The target is a DNA-binding HxlR family transcriptional regulator from Crossiella.

Target sequence: MGNRIDWLGIYRTTRQLHTEWSTAVLAALYGGPLRYMVLRRTMQDGDLAQGKILHDSVLNKTLQILLSEGLIWRKDMTIGMQSIVCYGLTDTAVDLIDRLNTAVPRASERVAR

Starting nanobody, numbered sequentially along the chain: QVKLQESGGGLVQPGESLTLSCAVSVRKKTPILMGWYRQAPGKQREMVASIWTGGWTVYLDSVKGRFTVSRDNTKNTVKLQMNSLKPEDTAIYYCNADFFRNGRLYSYWGQGTQVTVSS

The predicted pose of the binder on its target:
Amino acid sequence: MGNRIDWLGIYRTTRQLHTEWSTAVLAALYGGPLRYMVLRRTMQDGDLAQGKILHDSVLNKTLQILLSEGLIWRKDMTIGMQSIVCYGLTDTAVDLIDRLNTAVPRASERVAR
Amino acid sequence: QVKLQESGGGLVQPGESLTLSCAVSVRKKTPILMGWYRQAPGKQREMVASIWTGGWTVYLDSVKGRFTVSRDNTKNTVKLQMNSLKPEDTAIYYCNADFFRNGRLYSYWGQGTQVTVSS
């Protein structure tokens, strides 16, 4: 690994983060699992929305992609008579986000260069 | 192979406390969620508390403020501190652990430990 570049790993990583809504889901879930409606509201009110409208169909497709990629989990929980659907990050996603955060140039570093 | 071992149940009087503990035996994996469910005679099993690897928790409304769930990700243990116990808390308490694979959570359960609060 030191002198070799894992091109396949780089390819898979960059594909996983190809849209703002995928990154927006990960960002919203970074602090802990959320119910669907809270997730949607957090994404819509967040900086990554950039004024765009988040439709349920787009969010549902994005969630399915992230589930299939192993970056999020979904759990149906029953509390009393209520059913609650929650989404959260997998350990893989948390590790990915933490590693990318150390690799991304900070705003102060970009300006200085 | 995933094995869950509960301990800490017993018979107590109203207002007393108990601590339930559960150890999850598994190679090289940490459960995404751990928690406790309970089932009283003639009732459906209900979630009491759940805790995520990152520390997020959720509680059944009737136990909020009285029960505290915690986990040790290094030892794969989960504990339930049960304070101010009431007769309505009488039930078999089951440890639960959820593991993630390919977008799905797979649930594993302990054998249960009896908690009885005298009326």

All structures and binding effects here are computed estimates that experiments would have to confirm.

Trial 1 makes Ile32Ser, Trp52Ala and Leu105Thr in the starting nanobody, the first template. On the target, Ile32 of CDR1 contacts Trp73 and Thr90, Trp52 of CDR2 covers Gly32 and Pro33, and Leu105 of CDR3 meets Trp73 and Lys75. One would expect the variant to bind about as tightly as the template, which stays. Ser32 only grazes target Trp73, Ala52 keeps target Pro33, and Thr105 has no lasting partner. New framework contacts, Met47 with target Met77 and Leu60 with target Ile79, may offset the losses.

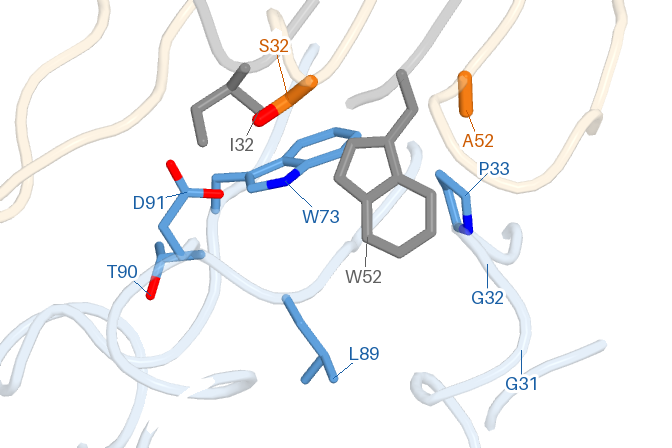
Trp52Ala and Ile32Ser near target Pro33 and Trp73, with old side chains gray, new ones orange and target residues blue. Here and below, any dashes link polar atoms that lie close in one sampled model; some don't hold up in repeat predictions, and the text doesn't count them.

Trial 2 makes Asp98Thr in CDR3, where the aspartate forms a salt bridge with target Lys75. The mutation is predicted to reduce affinity sharply, and the template stays. The variant cannot be placed on the target with confidence. Threonine is uncharged, so the lost pairing with the lysine is the likely cause.

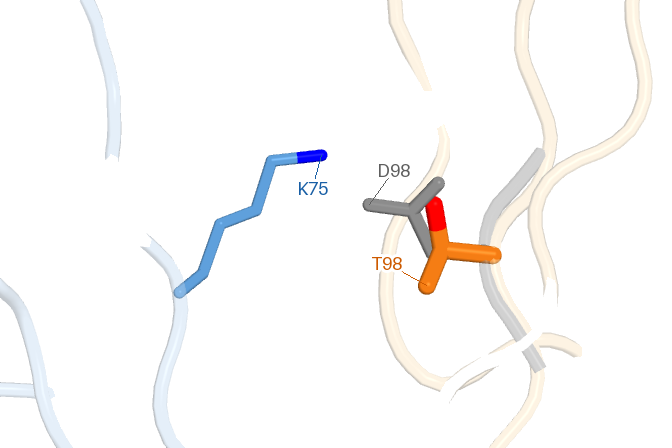
Asp98Thr beside target Lys75, with the variant laid onto the template's pose.

Trial 3 combines Leu33Asp and Phe100Tyr. Leu33 rests on target Trp73, and Phe100 on target Gly70, Trp73 and Thr90. This form is predicted to grip the target more tightly and becomes the template. The pose shifts: Asp33 forms a salt bridge with target Lys75, Tyr100 keeps target Trp73 and Thr90, and binder Trp52 gains target Lys75 and Met77. Added charge pairing is a plausible benefit, though neither mutation is tested alone.

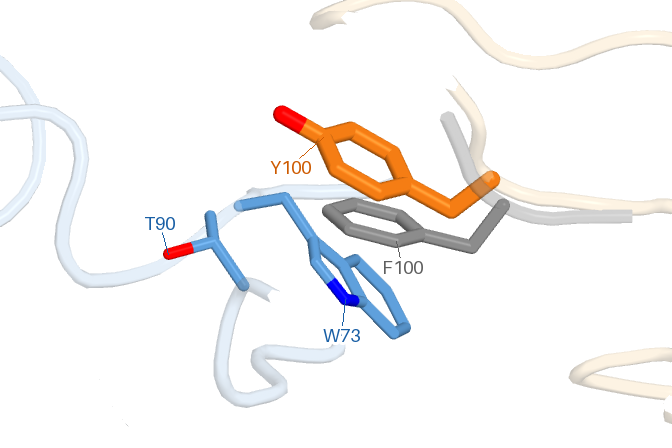
Phe100Tyr beside target Trp73 and Thr90, with the old binder laid onto the new pose.

Trial 4 makes Gly54Ser, Trp56Glu and Tyr100Trp. Gly54 has no steady partner, while Trp56 hydrogen-bonds to the backbone of target Pro33 and lies against target Leu34, Arg35 and Cys86. Tyr100 sits on target Trp73 and Thr90. One would expect weaker binding, so the template stays. Ser54 now bonds to that backbone, Glu56 pairs with target Arg35, and Trp100 keeps the tyrosine's partners. The polar gains may not repay the lost packing at 56, but the mutations cannot be separated.

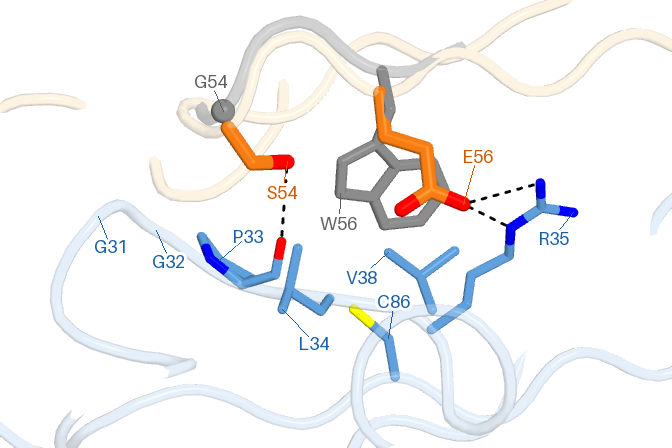
Trp56Glu and Gly54Ser near target Gly32, Pro33 and Arg35.

Trial 5 makes Trp52Phe. The tryptophan lies against target Pro33, Lys75, Met77 and Cys86. The mutation is predicted to enhance affinity and is carried forward. Phe52 keeps these partners and adds target Trp73, although binder Trp56 loses its backbone hydrogen bond. The smaller ring probably fits this largely nonpolar patch better.

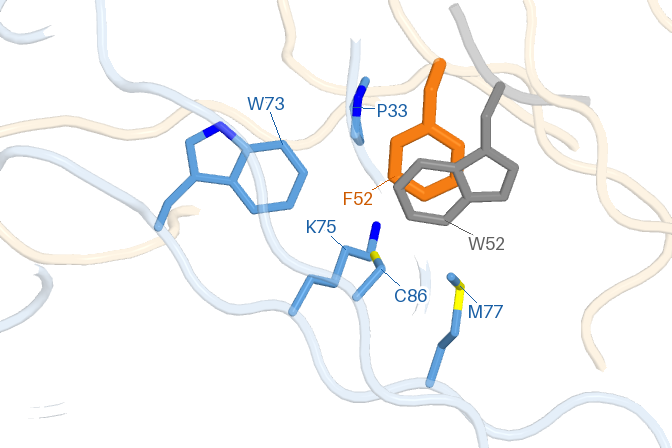
Trp52Phe among target Pro33, Trp73, Lys75, Met77 and Cys86.

Trial 6 makes Leu105Phe, replacing a leucine that now touches only target Lys75. In the model, this form grips about as tightly as the template, which is kept. Phe105 spreads across target Trp73, Arg74 and Lys75, but binder Phe52 loses target Trp73 and Lys75. The gains and losses seem to cancel.

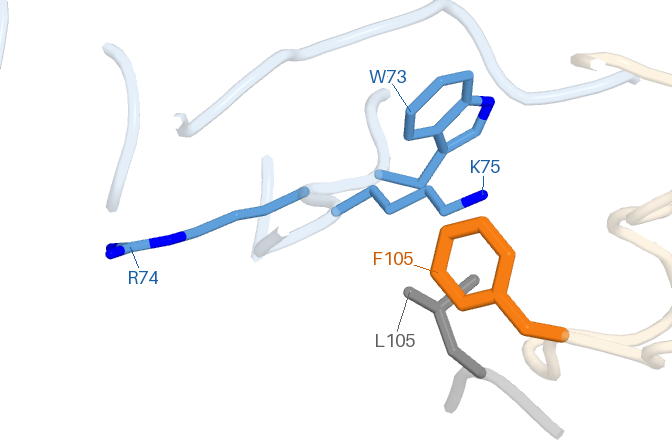
Leu105Phe beside target Trp73, Arg74 and Lys75.

Trial 7 combines Ile32Met, Val58Phe and Leu105Glu. The old residues touch target Trp73, Ile79 and Lys75, respectively. One would expect far weaker binding, and the template stays. No reliable pose emerges, so contacts cannot identify the cause. A bulky ring at 58 or a charge replacing nonpolar packing at 105 could each contribute.

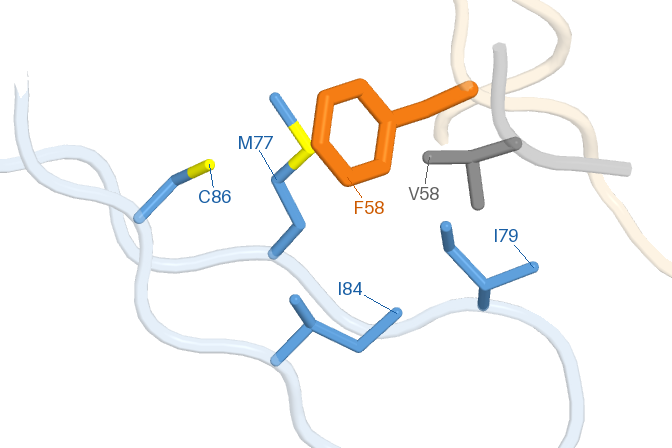
Val58Phe near target Met77, Ile79, Ile84 and Cys86.

Trial 8 makes Asp33Glu, Gly54Pro and Leu105Met. Asp33 pairs with target Lys75, Gly54 brushes target Pro33, and Leu105 leans on target Lys75. The combination is predicted to reduce affinity greatly and is dropped. Glu33 keeps the salt bridge, Pro54 meets target Gly32, and Met105 moves to target Trp73. These contacts do not explain the drop, though proline might strain a loop that held a flexible glycine.

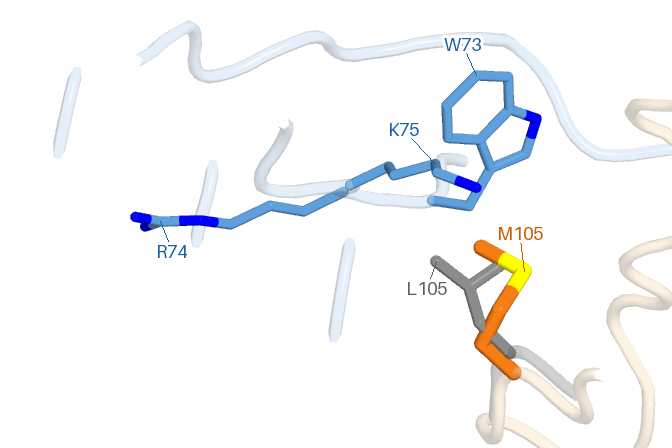
Leu105Met near target Trp73, Arg74 and Lys75.

Trial 9 makes Leu105Tyr, again replacing the leucine against target Lys75. This form is predicted to grip less tightly, so the template stays. Tyr105 leaves the lysine, lies on target Trp73 and Arg74, and hydrogen-bonds to the arginine's backbone. Since phenylalanine was neutral here, the hydroxyl may hold the ring in a less useful position.

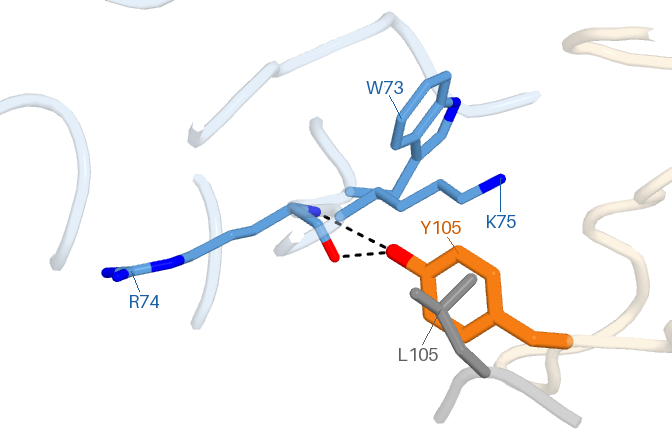
Leu105Tyr beside target Trp73, Arg74 and Lys75.

Trial 10 pairs Trp56Asp with Val58Ile. Trp56 covers target Arg35, Met77, Ile84 and Cys86, and Val58 touches target Ile79. One would expect weaker binding, and the template is kept. Asp56 forms a salt bridge with target Arg35, while Ile58 reaches target Arg35, Met77, Ile79 and Ile84. Binder Phe52 loses target Trp73 and Lys75. The new contacts apparently fall short of replacing the lost aromatic packing.

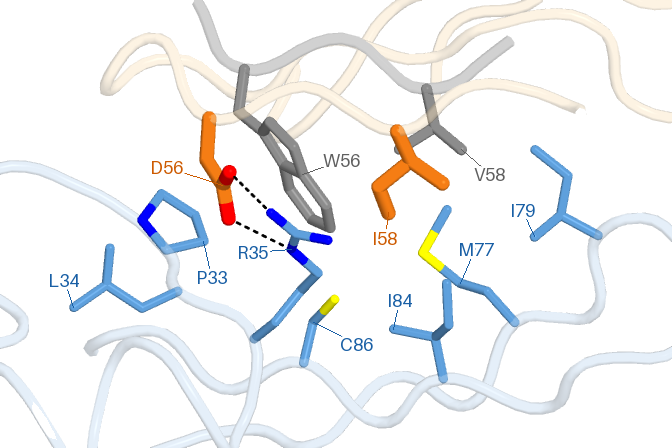
Trp56Asp and Val58Ile near target Arg35, Met77, Ile79 and Ile84.

Trial 11 makes Thr53Ile, Gly54Glu and Tyr100Asn. Thr53 and Gly54 both skim target Pro33, and Tyr100 rests on target Trp73 and Thr90. The set is predicted to reduce affinity and is not kept. Ile53 finds no steady partner, Glu54 meets target Gly32 and Pro33, and Asn100 retains the tyrosine's neighbors. A small amide probably covers the target's tryptophan less well than a ring, though losing Gly54 may also matter.

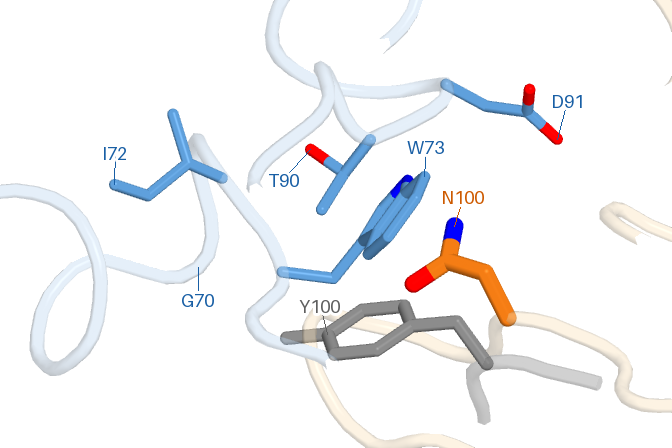
Tyr100Asn near target Trp73 and Thr90.

Trial 12 combines Asp33Ser, Phe52Lys and Leu105Val. All the old residues touch target Lys75, Asp33 through a salt bridge, and Phe52 also contacts target Pro33, Trp73, Met77 and Cys86. This form is predicted to grip far less tightly, and the template stays. Its placement on the target is uncertain. Removing an acid while adding a positive charge near the target's lysine is a likely source of trouble.

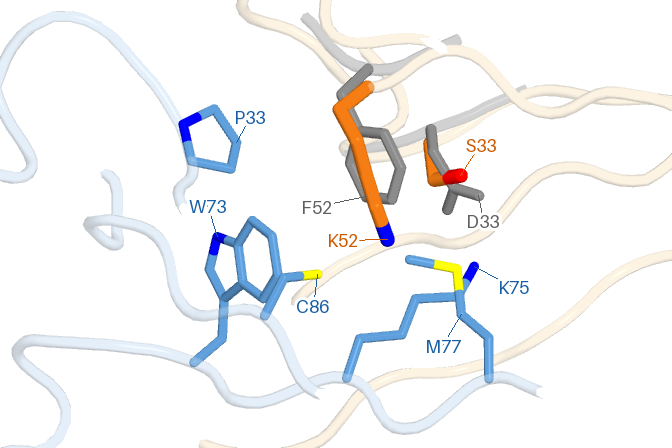
Phe52Lys and Asp33Ser near target Lys75 and Met77, with the variant laid onto the template's pose.

Trial 13 makes Thr57Ala at a CDR2 position with no lasting target contact. One would expect about the same binding, and the template is unchanged. Ala57 also finds no partner, and neighboring residues lose a little packing. The side chain here appears to contribute little.

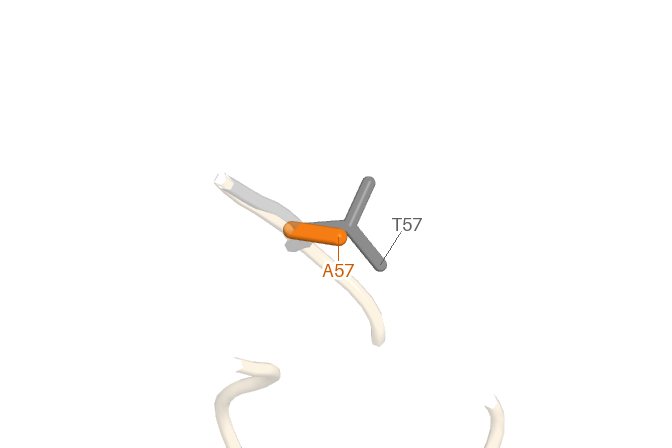
Thr57Ala, with no target residue close enough to be drawn.

Trial 14 makes Asp33Val. The aspartate both lies against target Lys75 and pairs with its charge. The mutation is predicted to reduce affinity, so Asp33 stays. Val33 still touches the lysine but cannot form a salt bridge. This single change suggests that the charge matters, although its loss costs less than at 98 in trial 2.

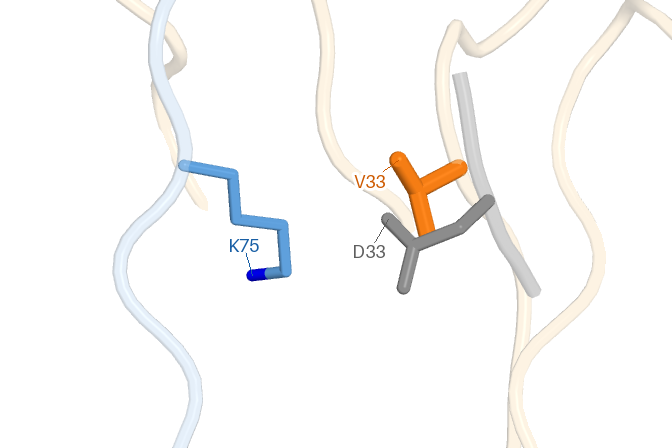
Asp33Val beside target Lys75.

Trial 15 combines Trp56Glu, Val58Leu and Leu105Phe. Trp56 lies on target Arg35, Met77, Ile84 and Cys86, Val58 on target Ile79, and Leu105 on target Lys75. This form is predicted to grip more tightly and becomes the template. Glu56 pairs with target Arg35, Leu58 contacts target Arg35, Met77 and Ile84, and Phe105 spans target Trp73, Arg74 and Lys75.

Leucine may replace some of the tryptophan's packing while glutamate supplies a complementary charge. No mutation earns the credit alone: Glu56 appeared in the weaker variant of trial 4, and Phe105 was neutral in trial 6. The similar Asp56 and Ile58 of trial 10 fared worse, so reach, branching or the residue at 105 may matter.

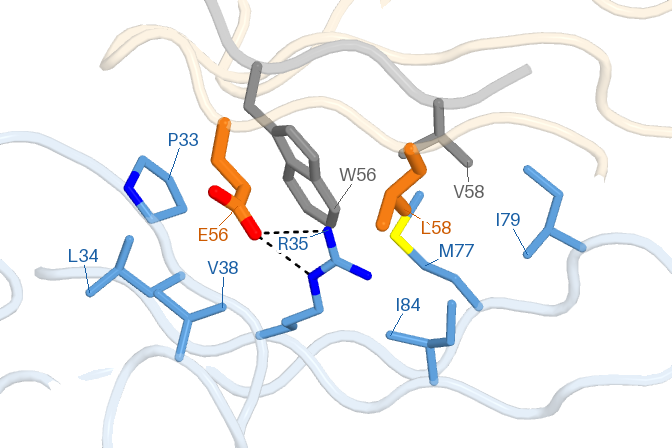
Trp56Glu and Val58Leu near target Arg35, Met77 and Ile84.

Trial 16 pairs Ile32Leu with Asp98Phe. Ile32 rests on target Trp73, and Asp98 forms its salt bridge with target Lys75. One would expect much weaker binding, and the template stays. Leu32 only grazes the tryptophan, and Phe98 touches the lysine without balancing its charge. Binder Lys29 also loses a salt bridge with target Asp91. Together with trial 2, this points to a need for the acid at 98.

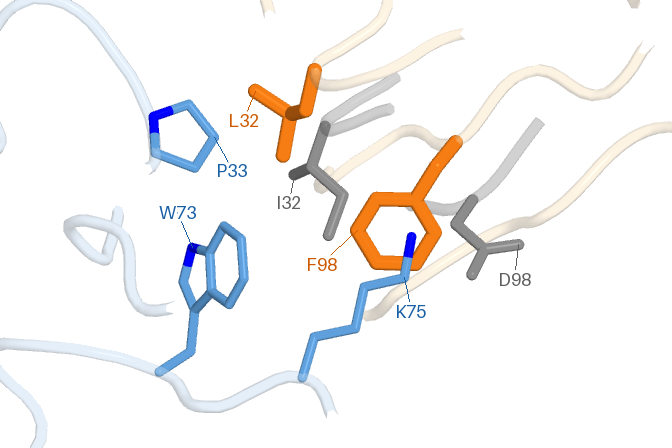
Ile32Leu and Asp98Phe near target Trp73 and Lys75.

Trial 17 makes Ser50Arg, Phe52Val and Leu58Ile in CDR2. Ser50 brushes target Met77, Phe52 covers target Pro33, Met77 and Cys86, and Leu58 meets target Arg35, Met77 and Ile84. The set is predicted to reduce affinity greatly and is dropped. Arg50 sits close to target Lys75, Val52 loses target Pro33, and Ile58 moves to target Thr78, Ile79, Gln82 and Ile84. Repulsion between the positive charges is a likely cause, perhaps compounded by reduced packing.

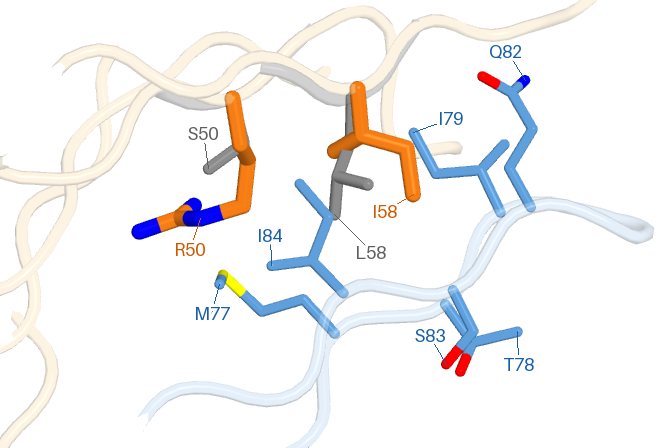
Leu58Ile and Ser50Arg near target Met77, Ile79 and Ile84, with the old binder laid onto the new pose.

The best design overall comes from trial 15 and carries Leu33Asp, Trp52Phe, Trp56Glu, Val58Leu, Phe100Tyr and Leu105Phe. It is predicted to bind far more tightly than the starting nanobody, with moderate confidence in the modelled interface.

Final sequence: QVKLQESGGGLVQPGESLTLSCAVSVRKKTPIDMGWYRQAPGKQREMVASIFTGGETLYLDSVKGRFTVSRDNTKNTVKLQMNSLKPEDTAIYYCNADFYRNGRFYSYWGQGTQVTVSS

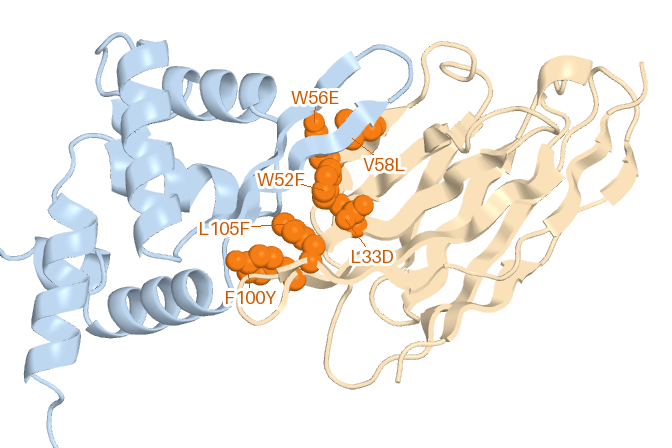
The whole final complex, with the target pale blue, the binder pale orange and side chains that differ from the start as orange spheres.

The predictions favor a binder that meets target Lys75 with acids, above all Asp98 and also Asp33. Other charge pairs join binder Glu56 to target Arg35 and binder Lys29 to target Asp91. Around target Trp73, the favored design places Ile32 and the rings of Tyr100 and Phe105, although position 105 tolerates some alternatives. The nonpolar surface of target Pro33, Met77, Ile79, Ile84 and Cys86 suits phenylalanine at binder position 52, leucine at 58 alongside Glu56, and the framework's Met47 and Leu60.

The predictions disfavor removing either aspartate, bringing positive charge near target Lys75, or placing tyrosine at 105. Every variant that replaced binder Gly54 also fared worse, though always with other mutations present. Extra contacts alone are a poor guide, since a new hydrogen bond or salt bridge often comes at the expense of existing packing.